# Side-Chain Replacements in a Minibinder for a DUF1885 Domain-Containing Protein

The target is a DUF1885 domain-containing protein from Bacillales.

Target sequence: MNRSIFVKLVKGSKQSEISLQQVKDLLHKYIEIFNKDGEQFDWDGYHNAVFPYNLEIKKEDDTEYLYLNAKDPLYNYILIGVGTEGDSSFIQIVIPDEDHCTIGDRQKAVEFARYLGKQLKAEVKLFNDRVMYFNPRK

Starting minibinder, the first working design: MNFSDEDEALLALFEEFDFAAFMRYTGKSAKNLRELLASLSPLERVMLKIAIRRARERLARERREQ

Here is the predicted structure of the unmutated complex.
Amino acid sequence: MNRSIFVKLVKGSKQSEISLQQVKDLLHKYIEIFNKDGEQFDWDGYHNAVFPYNLEIKKEDDTEYLYLNAKDPLYNYILIGVGTEGDSSFIQIVIPDEDHCTIGDRQKAVEFARYLGKQLKAEVKLFNDRVMYFNPRK
Amino acid sequence: MNFSDEDEALLALFEEFDFAAFMRYTGKSAKNLRELLASLSPLERVMLKIAIRRARERLARERREQ
């Protein structure tokens, strides 16, 4: 079972390259957008449902990444990094290994990938290898 | 870039870790462990290291709870 989703920047995407800081900024925008929708509800409960992680930048063996550490027991963690394939950049979203992944982590990874794909007009390759297209027709 | 040495050090931390467990943790298939580890992206190697660390922490907690 694939543990990664890829958000690939392609012709017609909003930009050709992306930095880890830009991904972090987009996730903060995600939090802002969806928190405005929940202003009339239980604020703490809604915030946890929208973004049930604490986000930090970490480095392991020369690999820099976003570590999304769960603050709710229904989740565990998600890793988000950036990379290059030929001339194209991509975002990689990695869920925990089979023994530690939750349904919540899997669902949120797809939600984040869809959001990032929309924001960047990218191609999103999901866990089942299906592709969502958010770019104008190539 | 010396994945092989780092990967060997990682493997040495798991006394009872077998090839099937690595395939489960990574969701990948390969003929052997070296091929499996070589197929991982840098970020997927981070995921594997986290999995190993958490498995060791769980084991340590279970021993304390006896």

Every structure and every effect on binding described here is computed from models, and none has been tested at the bench.

## V46S

Introduce V46S and what you get is a predicted decline in binding. Position 46 lies on the binder's fourth helix, where V46 packs against the target's E60, T63, Y65 and L79. The variant's modelled pose is too uncertain to show what S46 touches instead. Serine is smaller and more polar than valine, so the likely cost is hydrophobic contact with target residues such as Y65 and L79. The working design keeps V46.

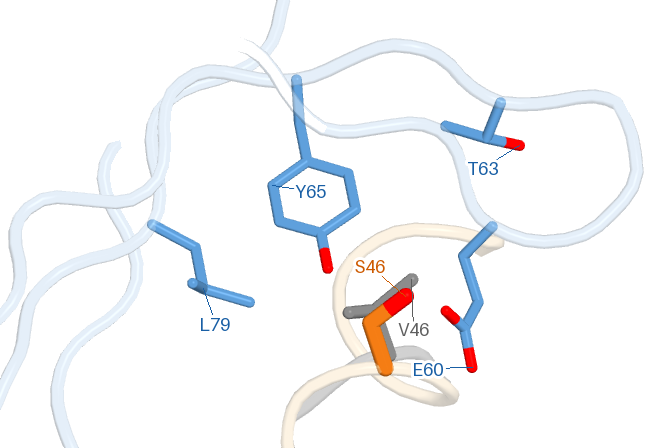
V46S, with the old side chain in gray, the new one in orange and target residues E60, T63, Y65 and L79 in blue. These views use one predicted model apiece and draw its polar contacts as dashes; the text counts only contacts that most of the models share.

## E44S

Consequence of E44S: weakened binding, according to the prediction. E44 sits near the start of the same helix and hydrogen-bonds to two polar target residues, S4 and Q92. Here too the variant's pose is not settled enough for new contacts to be read. Serine can still form hydrogen bonds, but its side chain is much shorter than glutamate's, and it probably cannot serve both partners as well. E44 stays in the working design.

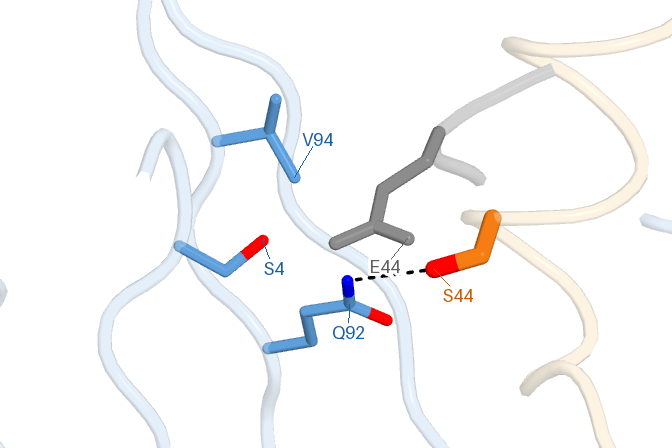
E44S, shown with target residues S4, Q92 and V94.

## T26E + S41Q

In the presence of T26E and S41Q, binding to the target appears diminished in the prediction. T26, on the binder's second helix, makes only marginal contact with the target's M1 and R3. S41, in the loop before the fourth helix, hydrogen-bonds to the target's Q92. No reliable pose emerges for the pair, so the fate of that bond is unknown. Glutamine is considerably bulkier than serine and may fit poorly beside Q92, but the two replacements arrive together and neither can be blamed alone. Both are set aside.

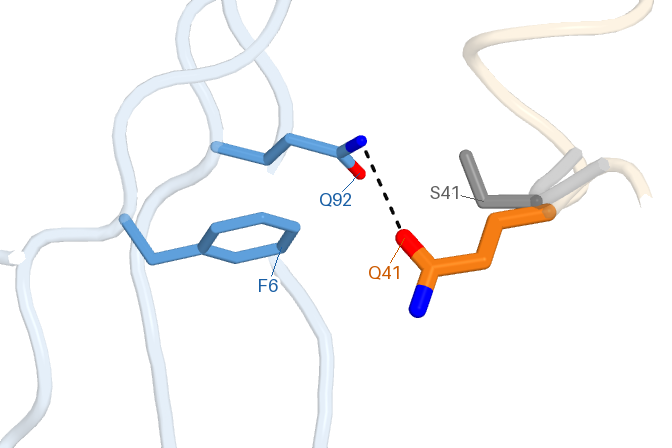
S41Q, shown with target residues F6 and Q92.

## V46Y

Predicted affinity after V46Y stands far below that of the working design. This replacement returns to the position tested with serine, but now the side chain grows instead of shrinking. V46 packs against the target's E60, T63, Y65 and L79, and the model gives no dependable placement for a tyrosine there. A plausible reading is that the large aromatic ring is too big for a space that valine fills. Together with V46S, the result suggests that this position is sensitive to both size and polarity. V46 remains.

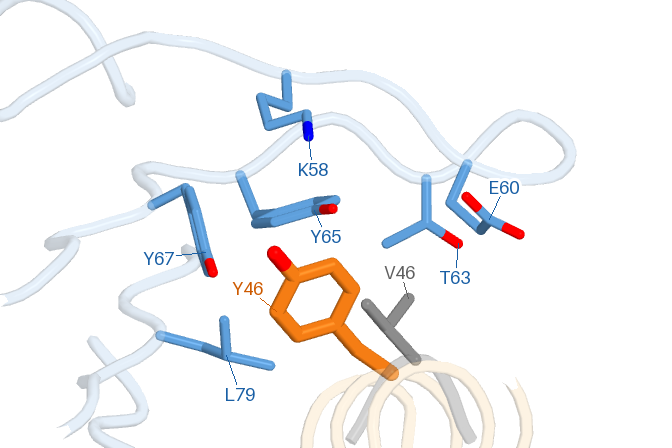
V46Y, laid onto the earlier design's pose, with target residues K58, E60, T63, Y65, Y67 and L79.

## S41T

Introduce S41T and what you get is a predicted improvement in binding. The loop residue S41 hydrogen-bonds to the target's Q92. T41 keeps that bond and also packs against Q92. Threonine is in effect serine with one additional methyl group, so the gain probably comes from added contact surface without the loss of the hydroxyl. T41 is carried forward, and the working design now contains S41T.

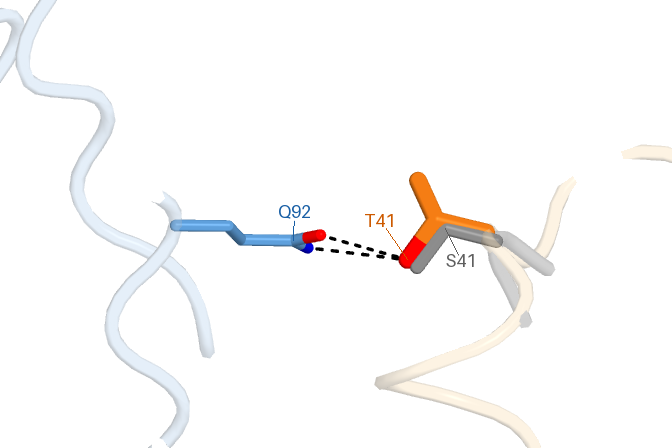
S41T, shown with target residue Q92.

## R24K + K49L

Consequence of R24K with K49L: preserved binding, with the prediction about level with the working design. On the second helix, R24 forms a salt bridge with the target's D99. K24 retains it and packs against D99 as well, as expected when one positive side chain replaces another. On the fourth helix, K49 packs against the target's E60 and forms a salt bridge with D61. L49 keeps the packing but, having no charge, gives up the salt bridge. Because the two changes were made together, a small gain at one could hide a small loss at the other. Neither is adopted.

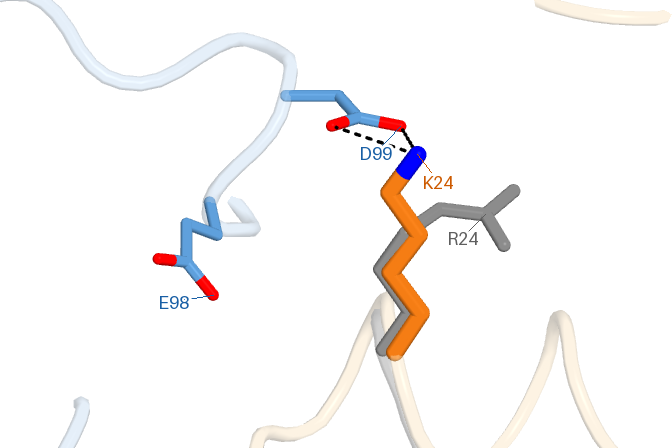
R24K, shown with target residues E98 and D99.

## Y25I

In the presence of Y25I, binding to the target appears enhanced in the prediction. Position 25 is on the second helix, next to R24. In the working design Y25 packs against the target's D97, and I25 does the same. The listed contact is therefore unchanged even though the side chain has lost its aromatic ring and hydroxyl, and the contacts do not explain the gain. I25 joins T41 in the working design.

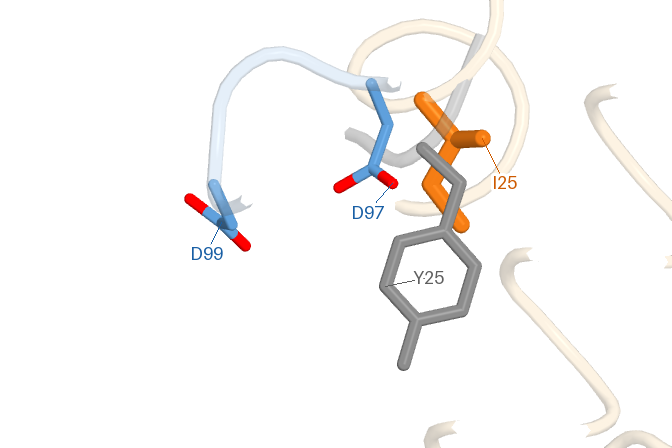
Y25I, shown with target residues D97 and D99.

## I25S

Predicted affinity after I25S stands below that of the working design. I25 packs against the target's D97, while S25 only grazes R3, D97 and E98. The neighborhood shifts too. The binder's R24 loses its salt bridge with the target's D99, and the binder's M47 leaves R3 and D97 for Y77, L79 and I95. Serine is small and polar, so it probably offers too little surface to hold this edge of the interface in place. I25 is retained.

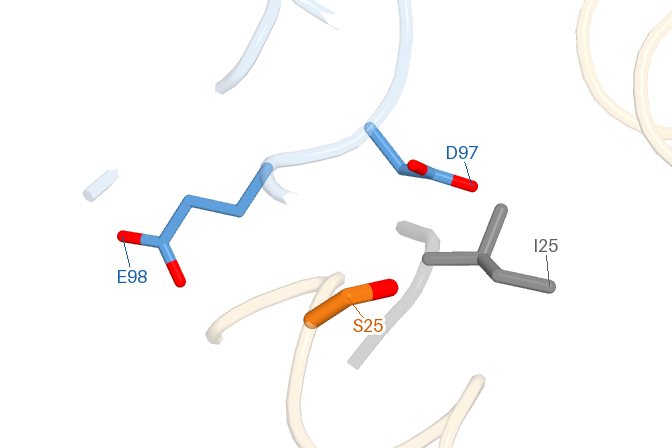
I25S, with the old binder laid onto the new pose and target residues D97 and E98 shown.

## A51E

Introduce A51E and what you get is no real shift in predicted binding. A51, on the fourth helix, packs against the target's D97. E51 reaches further, forming hydrogen bonds to the target's Y77 and H100 and packing against Y77 and D97. It also brings a negative charge close to the negative D97. Elsewhere, the binder's M47 no longer packs against D97, and its R54 loses a hydrogen bond to the target's Y67. The new contacts may simply be offset by the repulsion near D97. The working design keeps A51.

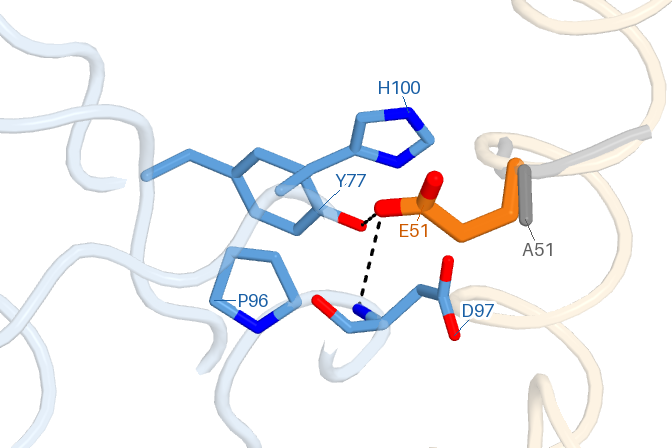
A51E, shown with target residues Y77, P96, D97 and H100.

## T41L + M47W + K49R + A51Y

Consequence of T41L, M47W, K49R and A51Y together: weakened binding, by prediction. In the loop, L41 loses both the hydrogen bond and the packing that T41 has with the target's Q92, and packs against F6 instead. On the fourth helix, W47 keeps M47's contacts with R3, V94, P96 and D97, adds packing on L79, and hydrogen-bonds to the backbone of I95. R49 holds K49's salt bridge with D61 but no longer packs against E60, and Y51 packs against D97 as A51 does. Elsewhere, the binder's I25 loses D97, E44 loses its bond to S4, and V46 loses L79. Leucine cannot replace threonine's side-chain hydrogen bond, which may be part of the cost, but the set does not reveal each member's share. All four are dropped.

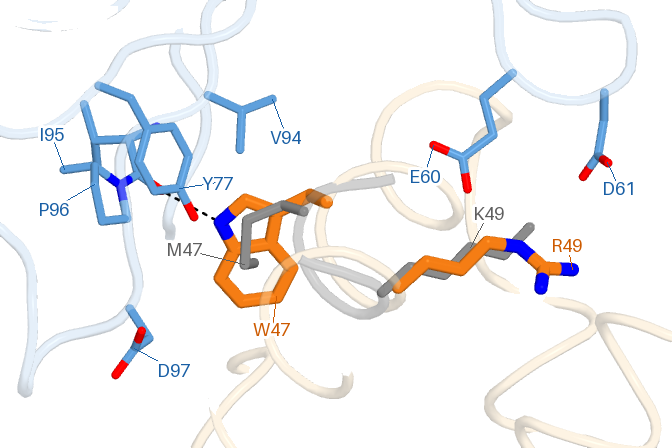
M47W and K49R, shown with target residues E60, D61, Y77, V94, I95, P96 and D97.

## E6A

In the presence of E6A, predicted binding to the target appears essentially unaffected. E6 is on the first helix, at the margin of the interface, and barely meets the target's D61. A6 has no lasting contact at all. Glutamate and aspartate are both negative, so little attraction was available to lose, which fits the level result. E6 stays in the working design.

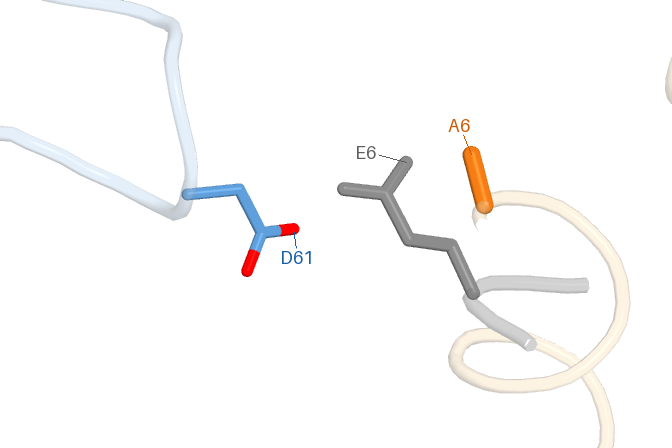
E6A, shown with target residue D61.

## R58E

Predicted affinity after R58E stands about level with that of the working design. R58, toward the far end of the fourth helix, hydrogen-bonds to the target's H100. E58 makes no lasting contact, and the charge at this position is reversed. Since the bond disappears without a predicted penalty, it probably contributes little to binding. R58 is kept all the same.

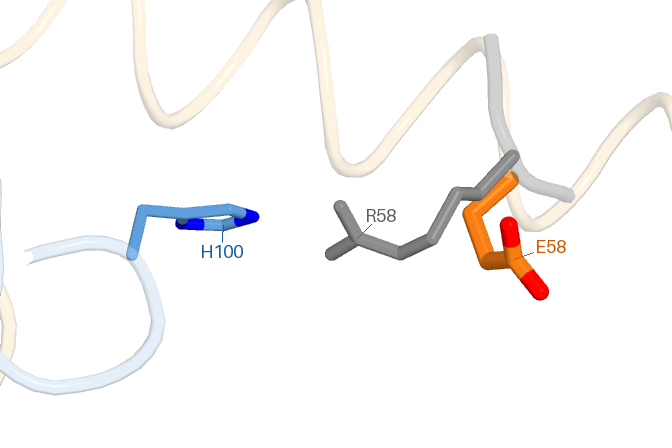
R58E, shown with target residue H100.

## L59R + R64A

Introduce L59R and R64A and what you get is a predicted improvement in binding. Both positions are on the last stretch of the fourth helix, and neither has a lasting contact with the target before or after the change. The one recorded difference is a loss, as the binder's M47 stops packing against the target's D97. The contacts therefore do not account for the gain, and the pair cannot be separated. Both replacements are carried forward, alongside T41 and I25.

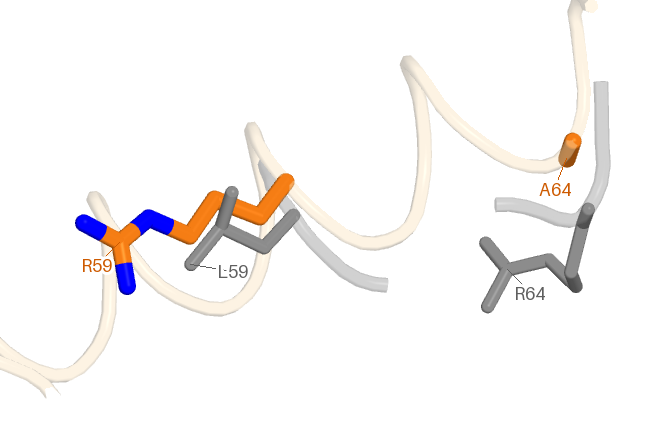
L59R and R64A, with no target residue close enough to be drawn.

## A9E + D18S + F19L + A51E

Consequence of A9E, D18S, F19L and A51E together: strengthened binding, by prediction. On the first helix, A9 has no lasting contact, and E9 places a negative charge near the target's E60. D18, in a loop, and F19, on the second helix, do not touch the target, and neither do S18 and L19. On the fourth helix, A51 barely reaches the target's D97, whereas E51 hydrogen-bonds to Y77 and packs against Y77 and D97, with its charge again close to D97. The polar contact with Y77 may help, but A51E alone was about level in an earlier working design, so the credit stays with the group. All four enter the working design.

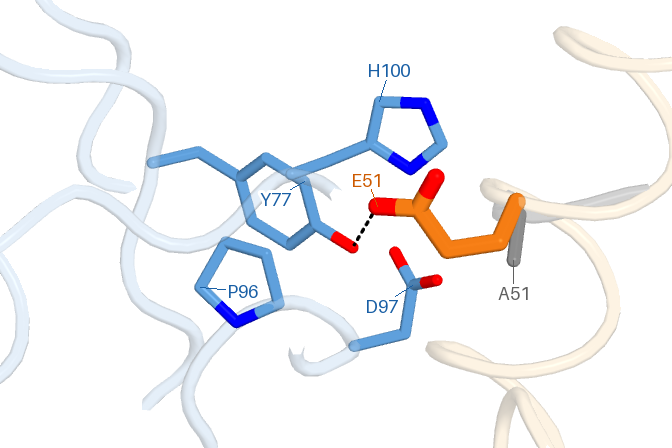
A51E, shown with target residues Y77, P96, D97 and H100.

## I25M + L43F

In the presence of I25M and L43F, binding to the target appears far weaker in the prediction. L43, on the fourth helix, packs against the target's Y65, L79, I80, Q92 and V94. F43 touches all of these and G81 too. On the second helix, M25 gives up I25's packing on D97, while its backbone hydrogen-bonds to R3. Other binder residues gain contacts: E44 packs on Q92, I50 on Y65, and E51 forms a salt bridge with R3. Against this, E9 moves away from E60, and T41 loses both its hydrogen bond to Q92 and its packing there. The bulkier phenylalanine may displace its surroundings, although the pair leaves the cause unresolved. I25 and L43 stay.

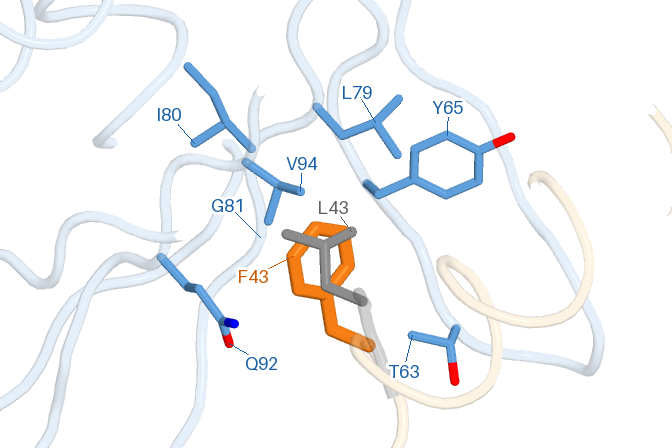
L43F, shown with target residues T63, Y65, L79, I80, G81, Q92 and V94.

## E9K + K49N

Predicted affinity after E9K with K49N stands below that of the working design. K9 replaces a negative charge near the target's E60 with a salt bridge to D61. K49 packs against E60 and forms salt bridges with both E60 and D61, but N49 retains only a hydrogen bond to E60. The binder's E6 also comes close to the like-charged D61. Asparagine is neutral, so the loss of two salt bridges at position 49 may outweigh the one gained at position 9, though the pair does not prove it. E9 and K49 remain.

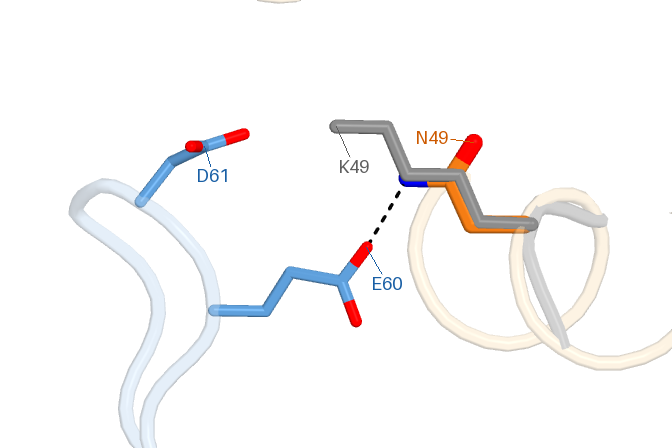
K49N, shown with target residues E60 and D61.

## L43A

Introduce L43A and what you get is a large predicted decline in binding. This replacement tests position 43 by itself. L43 packs against the target's Y65, L79, I80, Q92 and V94, while A43 only skims L79, G81, Q92 and V94. A few contacts appear elsewhere: the backbones of the binder's R24 and I25 hydrogen-bond to the target's R3, and E44 packs against Q92. They do not make up the difference. Alanine is hydrophobic but small, so the loss most likely reflects the missing bulk. L43 is kept.

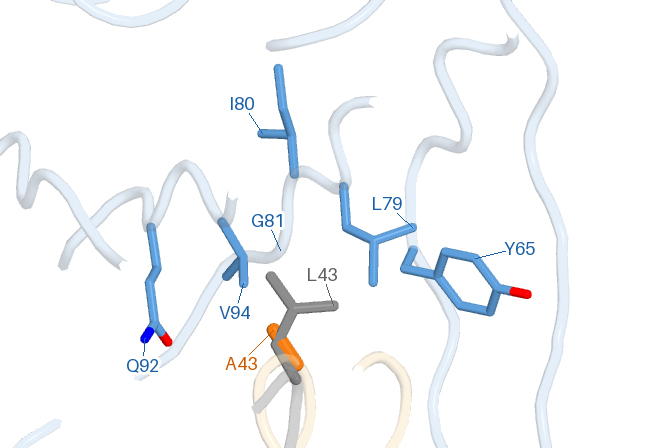
L43A, shown with target residues Y65, L79, I80, G81, Q92 and V94.

## P42Y + M47Q + K49R + E51D

Consequence of P42Y, M47Q, K49R and E51D together: weakened binding, by prediction. All four positions are on the fourth helix. P42 packs against the target's T63. Y42 does so too, adds Y65, and hydrogen-bonds to the backbone of E60 and T63. Q47 keeps M47's packing on V94 but loses R3. R49 keeps the salt bridge with E60 but loses the one with D61 and the packing on E60. D51 preserves E51's contacts with Y77 and D97 and adds a hydrogen bond to the backbone of D97, still with like charges close together. Nearby, the binder's V46 no longer packs against E60 and T63, and E6 takes E9's place near E60. The disturbed packing of V46 may matter, but no single replacement can be held responsible. None is adopted.

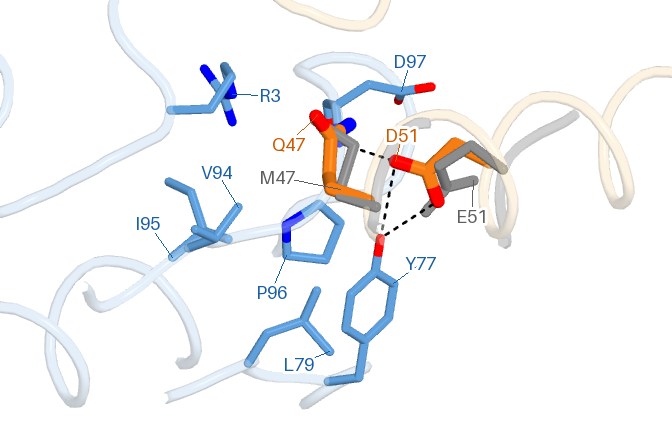
M47Q and E51D, shown with target residues R3, Y77, L79, V94, I95, P96 and D97.

## E44L + E51W + R54Q + R58E

In the presence of E44L, E51W, R54Q and R58E, binding to the target appears diminished in the prediction. These positions also lie along the fourth helix. L44 packs against the target's V94 but loses E44's hydrogen bonds to S4 and Q92. W51 packs against D97 without E51's contacts to Y77. Q54 barely touches Y77, whereas R54 packs there and hydrogen-bonds to Y67 and N76. E58 drops R58's hydrogen bond to, and packing on, H100. The binder's E6 also draws near the like-charged D61. The combined loss of polar contacts is a reasonable explanation, although it cannot be divided among the four. The working design stands unchanged.

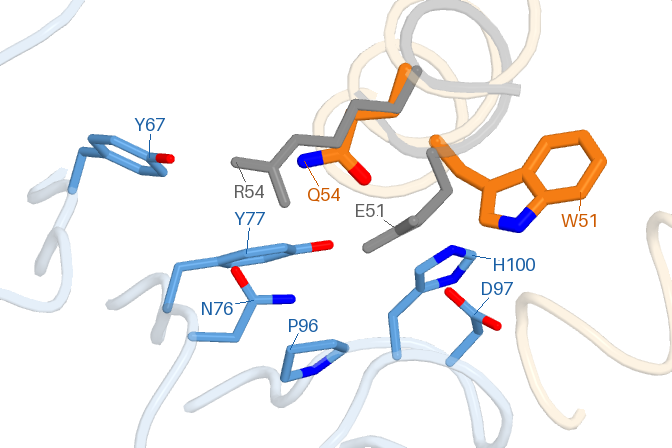
E51W and R54Q, shown with target residues Y67, N76, Y77, P96, D97 and H100.

## The Best Design

The best design overall is the one completed by A9E + D18S + F19L + A51E. It also carries S41T, Y25I, L59R and R64A, and its predicted binding is far better than that of the starting minibinder.

Final binder sequence: MNFSDEDEELLALFEEFSLAAFMRITGKSAKNLRELLASLTPLERVMLKIEIRRARERRARERAEQ

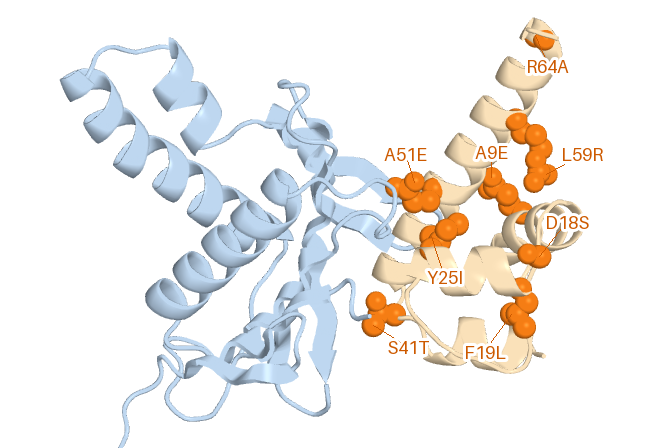
The whole final complex, with the target in pale blue, the binder in pale orange, and the side chains that differ from the start as orange spheres.

## What This Target Wants from a Binder

The predictions favor a binder whose fourth helix lays a compact hydrophobic core over the target's strands. Position 43 carries much of it and calls for leucine: alanine alone is far worse, and phenylalanine also does badly, though only alongside I25M. Position 46 favors valine, since both the smaller, polar serine and the much larger tyrosine weaken predicted binding.

Around that core, polar side chains should match the target's own. Position 44 favors glutamate, which meets S4 and Q92. Serine is worse there by itself, and leucine appears only in a weaker group. Position 41 favors threonine, which combines a hydrogen bond to Q92 with a little packing. Glutamine and leucine there occur only in weaker combinations. At position 25, isoleucine is preferred to tyrosine and to serine, while methionine has not been judged alone.

The target's rim is rich in acid, with E60, D61, D97 and D99, so positive binder residues are a natural match. K49, R53 and R24 all form salt bridges there in the final model. The evidence for each is limited: R53 was never varied, and replacements at 24 and 49 were always made in company. K49L with R24K was even about level, so the charge at 49 is not shown to be essential.

Some positions are more forgiving. E6A and R58E each leave the prediction about level, and E51 is tolerated on its own and belongs to a favorable group. L59R with R64A helps without touching the target, a reminder that contacts do not explain every gain. What the predictions advise against most clearly is trimming L43, changing the size or polarity of V46, and shortening E44.